Q: How does a binder cover a mostly helical surface where greasy side chains lie among acids and an arginine, burying the grease without stranding the charges? The target is a GatB/YqeY domain-containing protein from Bacteroidota, and the binder is a 66-residue miniprotein.

Target: MSISSQIQEKLKEAMKAKAKARLTALRGIKSALQLATLDKNDGDLALSEELKVLQKLAKQRVDSMAIYKEQGRDDLFEIEAGELDVIQEFLPEPMDEAELKDLVAKVVSSEGANSLKDMGRVIKEVTKQAEGRADGKRIAQEVKSQLQ

Starting binder: GEREHFASLRAFVAEFRKIPNPTPLEVREAKQALPQAFLDYLASNGIPTTNKRLVKKFFAILRGVQ

This is the structural model for those sequences.
């Protein structure tokens, strides 16, 4: 089931429950997915594309939370944190550090990789197997660490 | 019609630009309202979302709230 379809079901549930803050967050996700579909102008989004949209939204919330915390605006910080929680319902559970290290080690071994020249193909395969549970920066950093 | 719709979107952007130093929340709200208004216009007029001319015109306006 696509994230867009899940959003529609969650919107119906939130309307019945009269959950205003949750409705606002869900509408924001729906709008971002609609905008990405218009921008693609090539049919519906694939799941990987939907995940990238949600990951961008989550990052925007984290960046805003940092700004509001520095300004002492706990009220706005909590609004952003609540919206981040809703976005995260649709994202896979992040890999912890041990899990990522294990995945990279397995790919390094199976690819026969032994130097930084192999980084590109190792990163590509780790990214595929991570299935969105680790971002590219984390993956690249761990791959570099193991191939140095 | 098309002229009135796009004039209304431009008016929205003009009002948004009057806000000095908008908060991230204000920026996000503006960026959510514009796509919904455009999609409603397309649906109301039976225009497909693949109409490249109108989509390009919409994104030109959307850049005003970046």
């Amino acid at each position: 089931m696509s994230i867009s379809s899940q959003i529609q079901e969650k919107l119906k549930e939130a309307m019945k429950a009269k959950a205003k803050a949750r409705l606002t967050a869900l509408r924001g996700i729906k709008s971002a997915l609609q905008l990405a579909t218009l921008d693609k102008n090539d049919g519906d989004l694939a799941l990987s594309e939907e995940l990238k949209v949600l990951q961008k939204l989550a990052k925007q919330r984290v960046d805003s939370m940092a700004i509001y915390k520095e300004q002492g605006r706990d009220d706005l910080f909590e609004i952003e944190a609540g919206e981040l929680d809703v976005i995260q319902e649709f994202l896979p559970e992040p890999m912890d550090e041990a899990e990522l290290k294990d995945l990279v080690a397995k790919v390094v071994s199976s690819e026969g990789a032994n130097s930084l020249k192999d980084m590109g193909r190792v990163i590509k395969e780790v990214t595929k197997q991570a299935e969105g549970r680790a971002d590219g920066k984390r993956i690249a950093q761990e791959v570099k660490s193991q191939l140095q | 019609g098309e002229r009135e719709h796009f004039a209304s979107l431009r008016a929205f952007v003009a009002e948004f630009r009057k806000i000095p130093n908008p908060t991230p929340l204000e920026v996000r709200e503006a960026k959510q309202a514009l796509p919904q208004a455009f999609l409603d216009y397309l649906a109301s007029n039976g225009i497909p979302t693949t109409n490249k001319r109108l989509v390009k015109k919409f994104f030109a306006i959307l850049r005003g709230v970046q």

A: It has to match both shape and charge. All structures and outcomes here are computed predictions, and none is a measurement. Each round is compared with the working design, the best one so far.

Q: Replacements are all in the binder, starting with Q32->T on helix 2. What happens?

A: The predicted effect is neutral, so glutamine stays. Threonine keeps the packing and the backbone hydrogen bond with target S31 but no longer touches target G28. A shorter polar side chain apparently suffices.

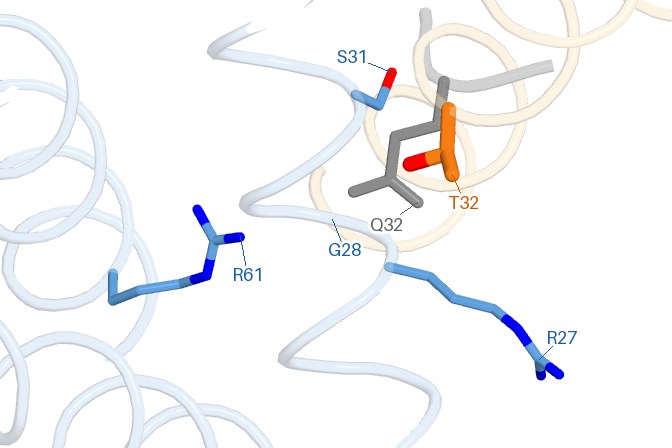
Q32->T near target G28 and S31, with the old side chain gray, the new one orange and target residues blue. Dashes in these pictures mark polar contacts in a single prediction; the text counts only contacts that most of the models share.

Q: What about F58->L, on helix 3?

A: It has a strongly negative predicted effect and is dropped. F58 only grazes target L35 and L38, yet with leucine the binder has no reliable placement. Such light contact hardly explains that; the ring may support the binder's own fold.

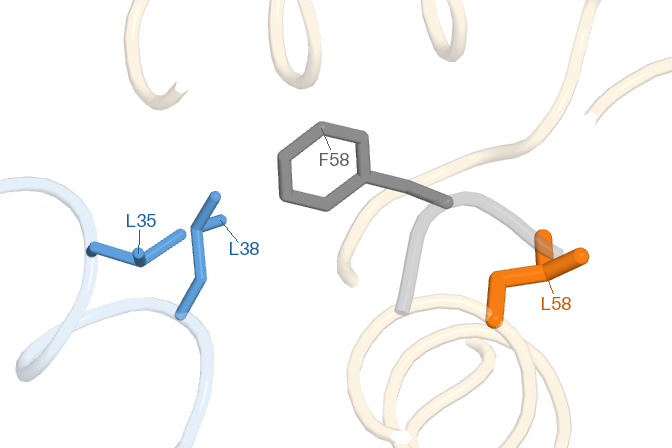
F58->L beside target L35 and L38.

Q: And R28->N/F59->L together?

A: The predicted effect is strongly negative, and the pair is set aside. Binder R28, on helix 2, forms salt bridges with target E80 and E83 while lying against target R61, despite their like charges. Binder F59, on helix 3, rests on target L35, L38 and D39. The replacements remove a charge and shrink a hydrophobic side chain, and no convincing complex emerges. Either could be responsible.

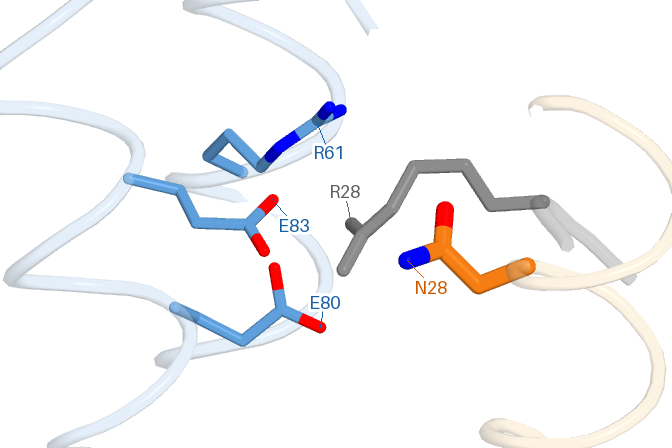
R28->N near target R61, E80 and E83, with the variant laid onto the earlier design's pose.

Q: How does R28->Y/P35->F fare?

A: Its predicted effect is strongly negative, so neither is kept. Tyrosine cannot supply arginine's salt bridges, and phenylalanine puts a bulky ring on helix 2 where a compact proline meets target L35. The docking becomes uncertain, perhaps through lost charge, crowding or both.

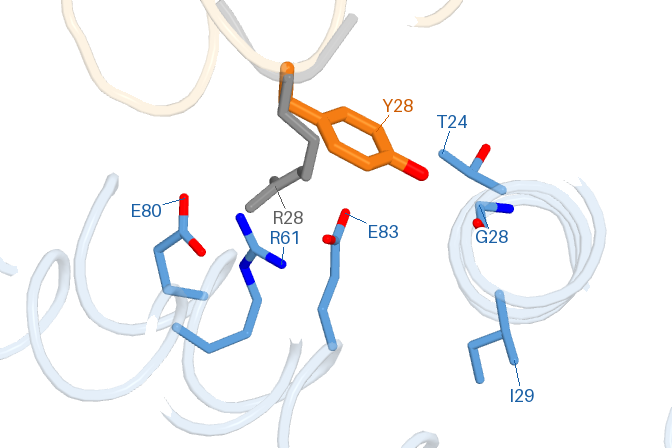
R28->Y among target T24, G28, R61, E80 and E83.

Q: Suppose the pair is R28->E/P35->F.

A: Here the predicted effect is negative, though less severe, and the starting design stands. Glutamate might suit target R61, but it would repel target E80 and E83. With no dependable pose and P35->F present again, the cause remains open.

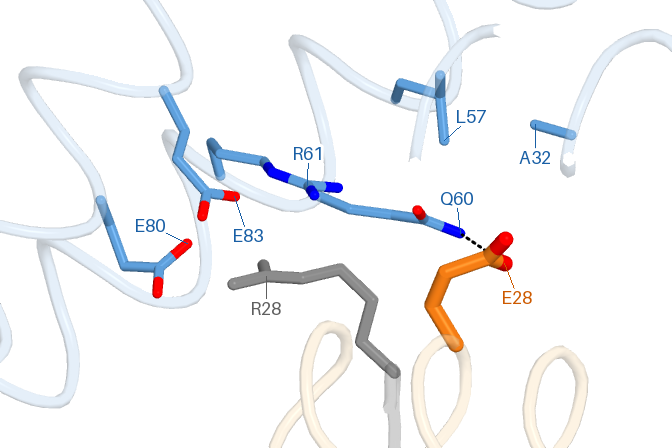
R28->E near target R61, E80 and E83.

Q: What does L39->I do on helix 2?

A: The predicted effect is positive, and this becomes the working design. Isoleucine sits against target Q34 and L38, as leucine does. Elsewhere, binder Q36 gains a hydrogen bond to target Q34, while binder P24 leaves target S64 and binder L25 loses its backbone hydrogen bond to target Y68. Branching closer to the backbone may seat the helix differently, though this mixed exchange does not clearly explain the gain.

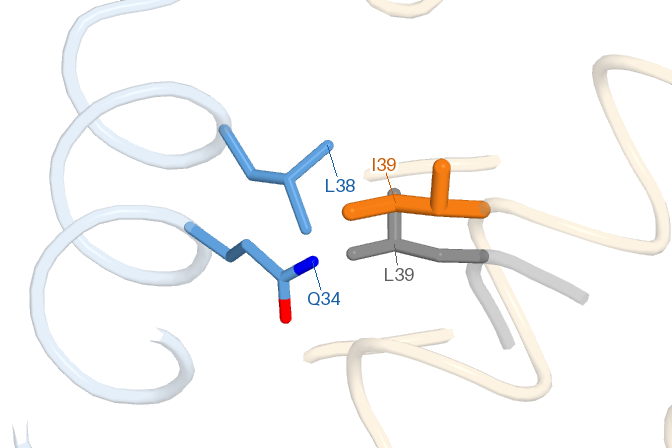
L39->I against target Q34 and L38.

Q: And R28->Q by itself?

A: A large negative effect is predicted, so arginine remains. Glutamine is fairly long and polar, but it cannot form salt bridges with target E80 and E83, and the binder loses its defined position. This round isolates position 28. Together with the earlier replacements there, it suggests that a long, positive side chain anchors this part of the interface.

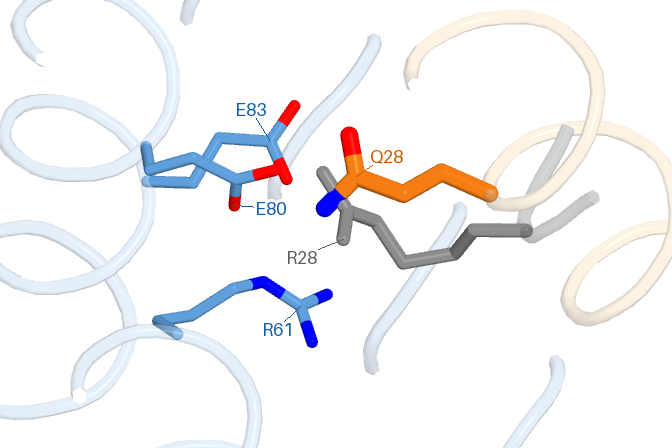
R28->Q near target R61, E80 and E83, with the variant laid onto the earlier design's pose.

Q: What comes of T23->W, in the loop before helix 2?

A: The predicted effect is strongly negative, and it is discarded. Threonine just brushes target Y68. Tryptophan could in principle stack on that ring, but no trustworthy pose results. It may be too bulky, or the binder may need threonine to cap the start of its helix.

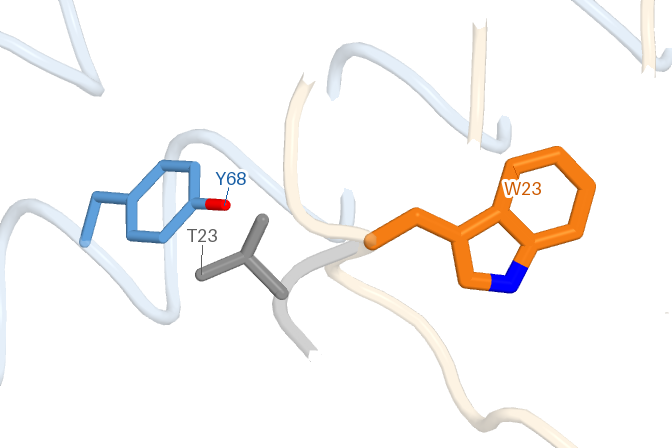
T23->W beside target Y68.

Q: How about Q36->D/I39->V, both on helix 2?

A: For this pair the predicted effect is strongly negative, and the working design is unchanged. Binder Q36 hydrogen-bonds to target Q34, and binder I39 covers target Q34 and L38. Both replacements have less reach and tend to favor helices less, which could explain the unsettled docking. Their shares cannot be separated.

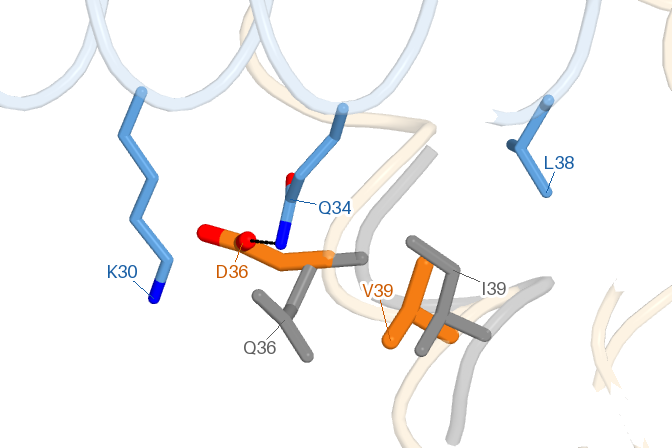
Q36->D/I39->V near target K30, Q34 and L38.

Q: What if position 32 gets Q32->L?

A: That gives a large negative predicted effect and is not kept. Leucine still touches target G28 and picks up target R27, but it loses both the packing and the backbone hydrogen bond with target S31. Since threonine is tolerated, this spot seems to prefer a polar residue that stays against the serine.

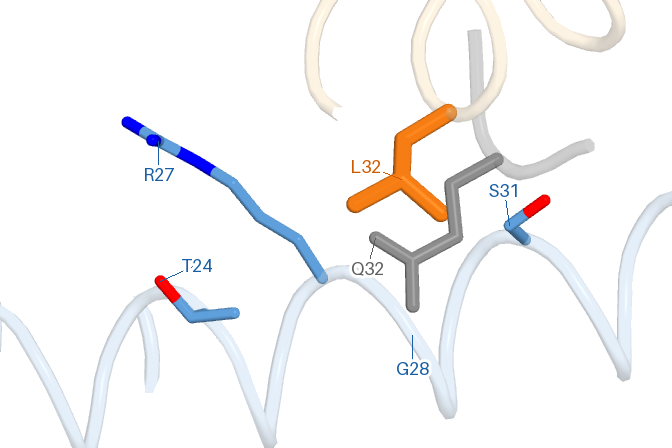
Q32->L among target T24, R27, G28 and S31.

Q: And F59->K?

A: The predicted effect is neutral, and phenylalanine stays. Lysine gives up the ring's contacts with target L35 and L38 and forms a salt bridge with target D39. Binder K52 also reaches target N41, while binder P35 and F58 come away from target L35. New polar contacts appear to offset the lost hydrophobic ones.

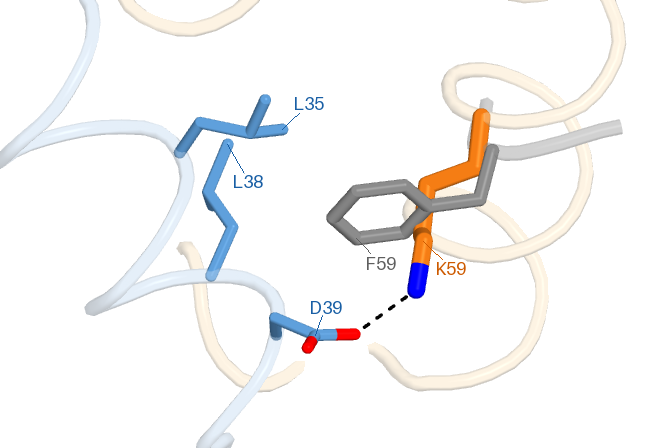
F59->K beside target L35, L38 and D39.

Q: What does P35->V bring?

A: A positive effect is predicted, and valine joins I39 in the working design. Like proline, it lies against target L35. Some contacts disappear: binder Q32 with target G28, binder F58 with target L35, and the hydrogen bond from binder Q36 to target Q34. The contacts therefore do not explain the improvement. Valine may steady helix 2 by supplying the backbone NH that proline lacks, while staying much smaller than the phenylalanine tried earlier.

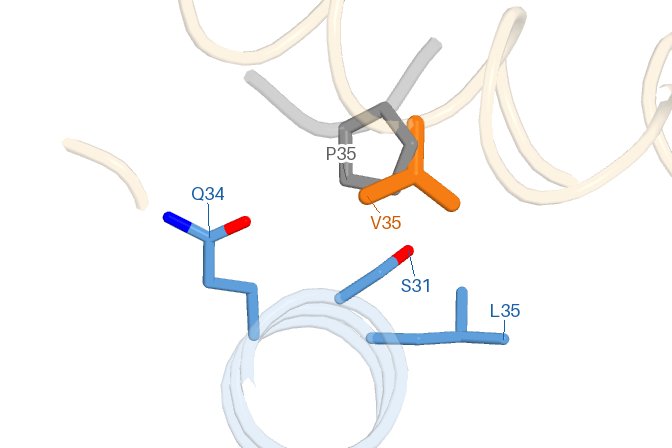
P35->V near target S31, Q34 and L35.

Q: How does P24->W/N51->S turn out?

A: Its predicted effect is strongly negative, so both are left behind. Binder P24, early in helix 2, rests on target S64 and Y68; tryptophan instead hydrogen-bonds to Y68 and leans on target I79. In the binder's loop, S51 skims target N41 much as asparagine does. Binder V35 and T50 pick up target Q34 and D42 respectively, but binder L25 leaves target I79 and binder R28 leaves target R61. The large ring may displace the helix, although the pairing leaves that unproven.

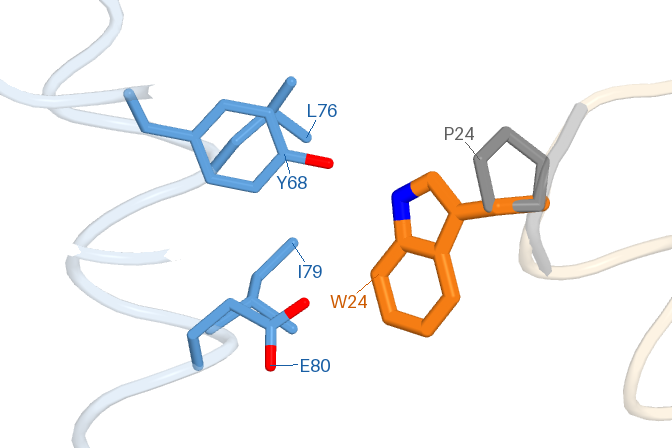
P24->W near target Y68, L76, I79 and E80, with the old binder laid onto the new pose.

Q: What about L25->R, on helix 2?

A: Neutral is the predicted effect, and leucine is retained. In the working design, binder L25 touches target I79 and again has its backbone hydrogen bond to target Y68. Arginine keeps that bond and trades the I79 contact for salt bridges with target E80 and E83. Binder R28 already engages those acids, so another partner may add little.

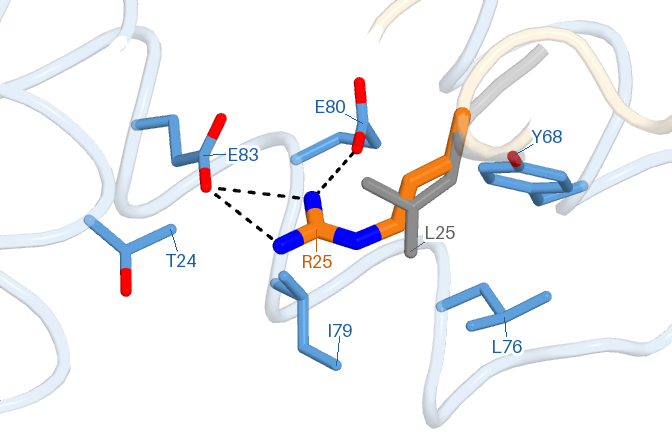
L25->R among target Y68, I79, E80 and E83.

Q: And E29->K/Q32->E, on the same helix?

A: The predicted effect is positive, and both enter the working design. Binder E29 has no lasting target contact, whereas K29 forms a salt bridge with target E83. Binder E32 lies against target S31, as glutamine does. Reversing a charge near the target's acids is a plausible reason, but neither replacement is tested alone, so the credit belongs to the pair.

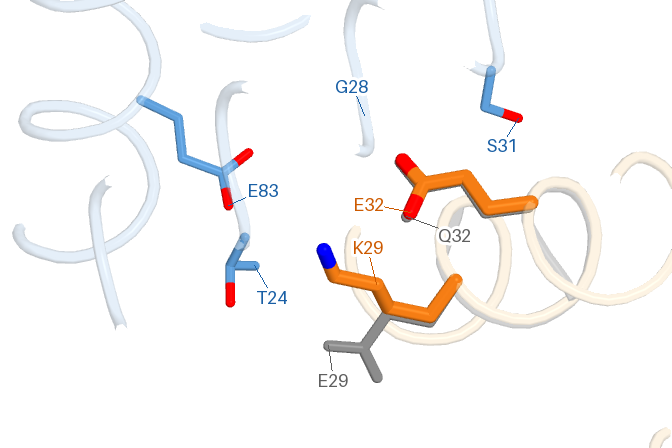
E29->K/Q32->E near target G28, S31 and E83.

Q: What happens with E32->D?

A: It has a negative predicted effect, so glutamate stays. Aspartate keeps the contact with target S31 and even adds a hydrogen bond to it, but binder K29 loses its salt bridge with target E83. The shorter acid may shift the helix or draw the lysine away. An added hydrogen bond does not guarantee a better design.

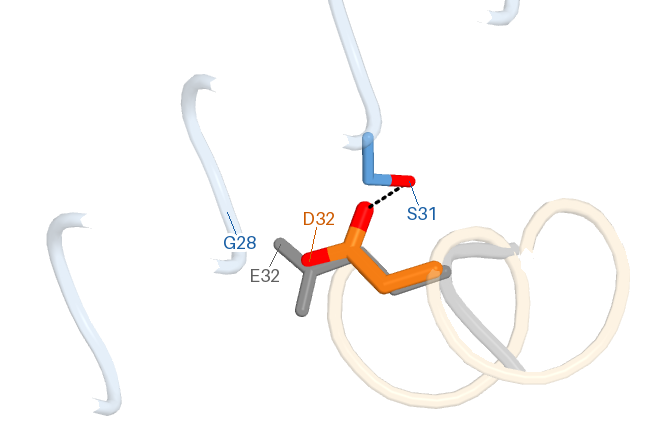
E32->D beside target G28 and S31.

Q: Does L25->R behave differently with K29 and E32 present?

A: The predicted effect is again neutral, and it is not adopted. This time arginine keeps both the Y68 backbone hydrogen bond and the I79 contact on the target, while bridging to target E80 and E83. However, binder R28 and K29 both lose their bridges to E83. The positive side chains seem to compete for the same acid.

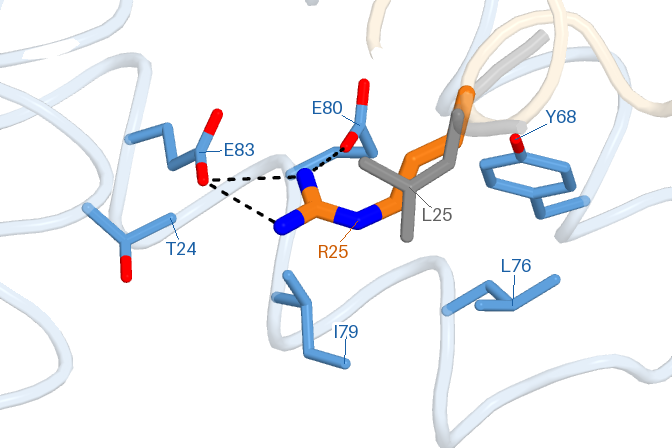
L25->R near target Y68, I79, E80 and E83.

Q: And G64->Q, on helix 3?

A: The predicted effect is neutral, so glycine remains. Neither residue makes a persistent contact with the target, which probably explains the indifference.

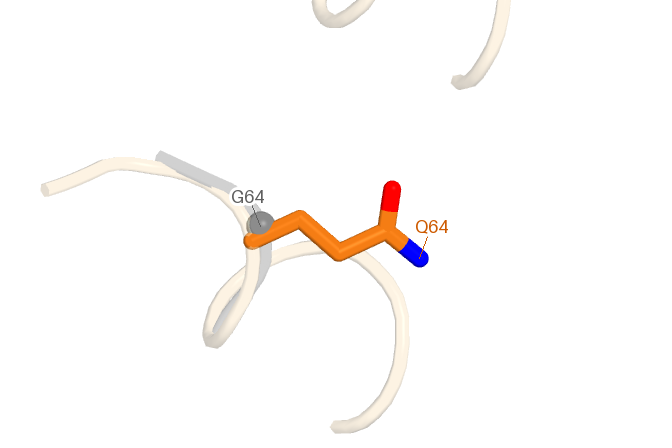
G64->Q, with no target residue close enough to be drawn.

Q: Which design comes out best overall?

A: The one carrying E29->K/Q32->E/P35->V/L39->I. It is predicted to be far better than the start, and its interface is modelled with confidence.

Final binder: GEREHFASLRAFVAEFRKIPNPTPLEVRKAKEALVQAFIDYLASNGIPTTNKRLVKKFFAILRGVQ

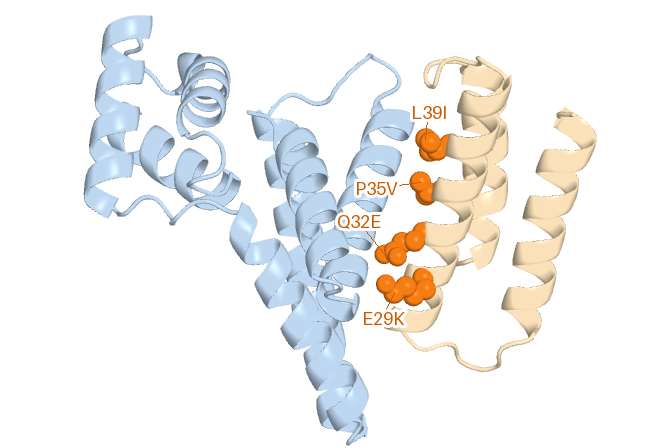
The whole final complex, with the target pale blue, the binder pale orange and side chains that differ from the start as orange spheres.

Q: So what does this target want from a binder?

A: The predictions favor hydrophobic cover for target L35 and L38. Binder V35, F59 and L62 meet the first, and binder F38, I39, T49, V55, F58 and F59 meet the second. Compact, branched side chains suit binder positions 35 and 39, and 58 does better with phenylalanine than leucine. Position 59 also tolerates a lysine that pairs with target D39.

Target E80 and E83 call for positive charge, above all binder R28, with K29 favored in combination with E32. A further arginine at binder position 25 brings no predicted gain. Binder position 32 prefers a polar residue against target S31, with glutamate ahead of aspartate, and binder T23, P24 and L25 fit around target Y68.

The predictions argue against removing the charge at binder position 28, or putting leucine at 32 or tryptophan at 23. Large rings at 24 and 35 and shorter side chains at 36 and 39 are also suspect, though those appear only in paired replacements.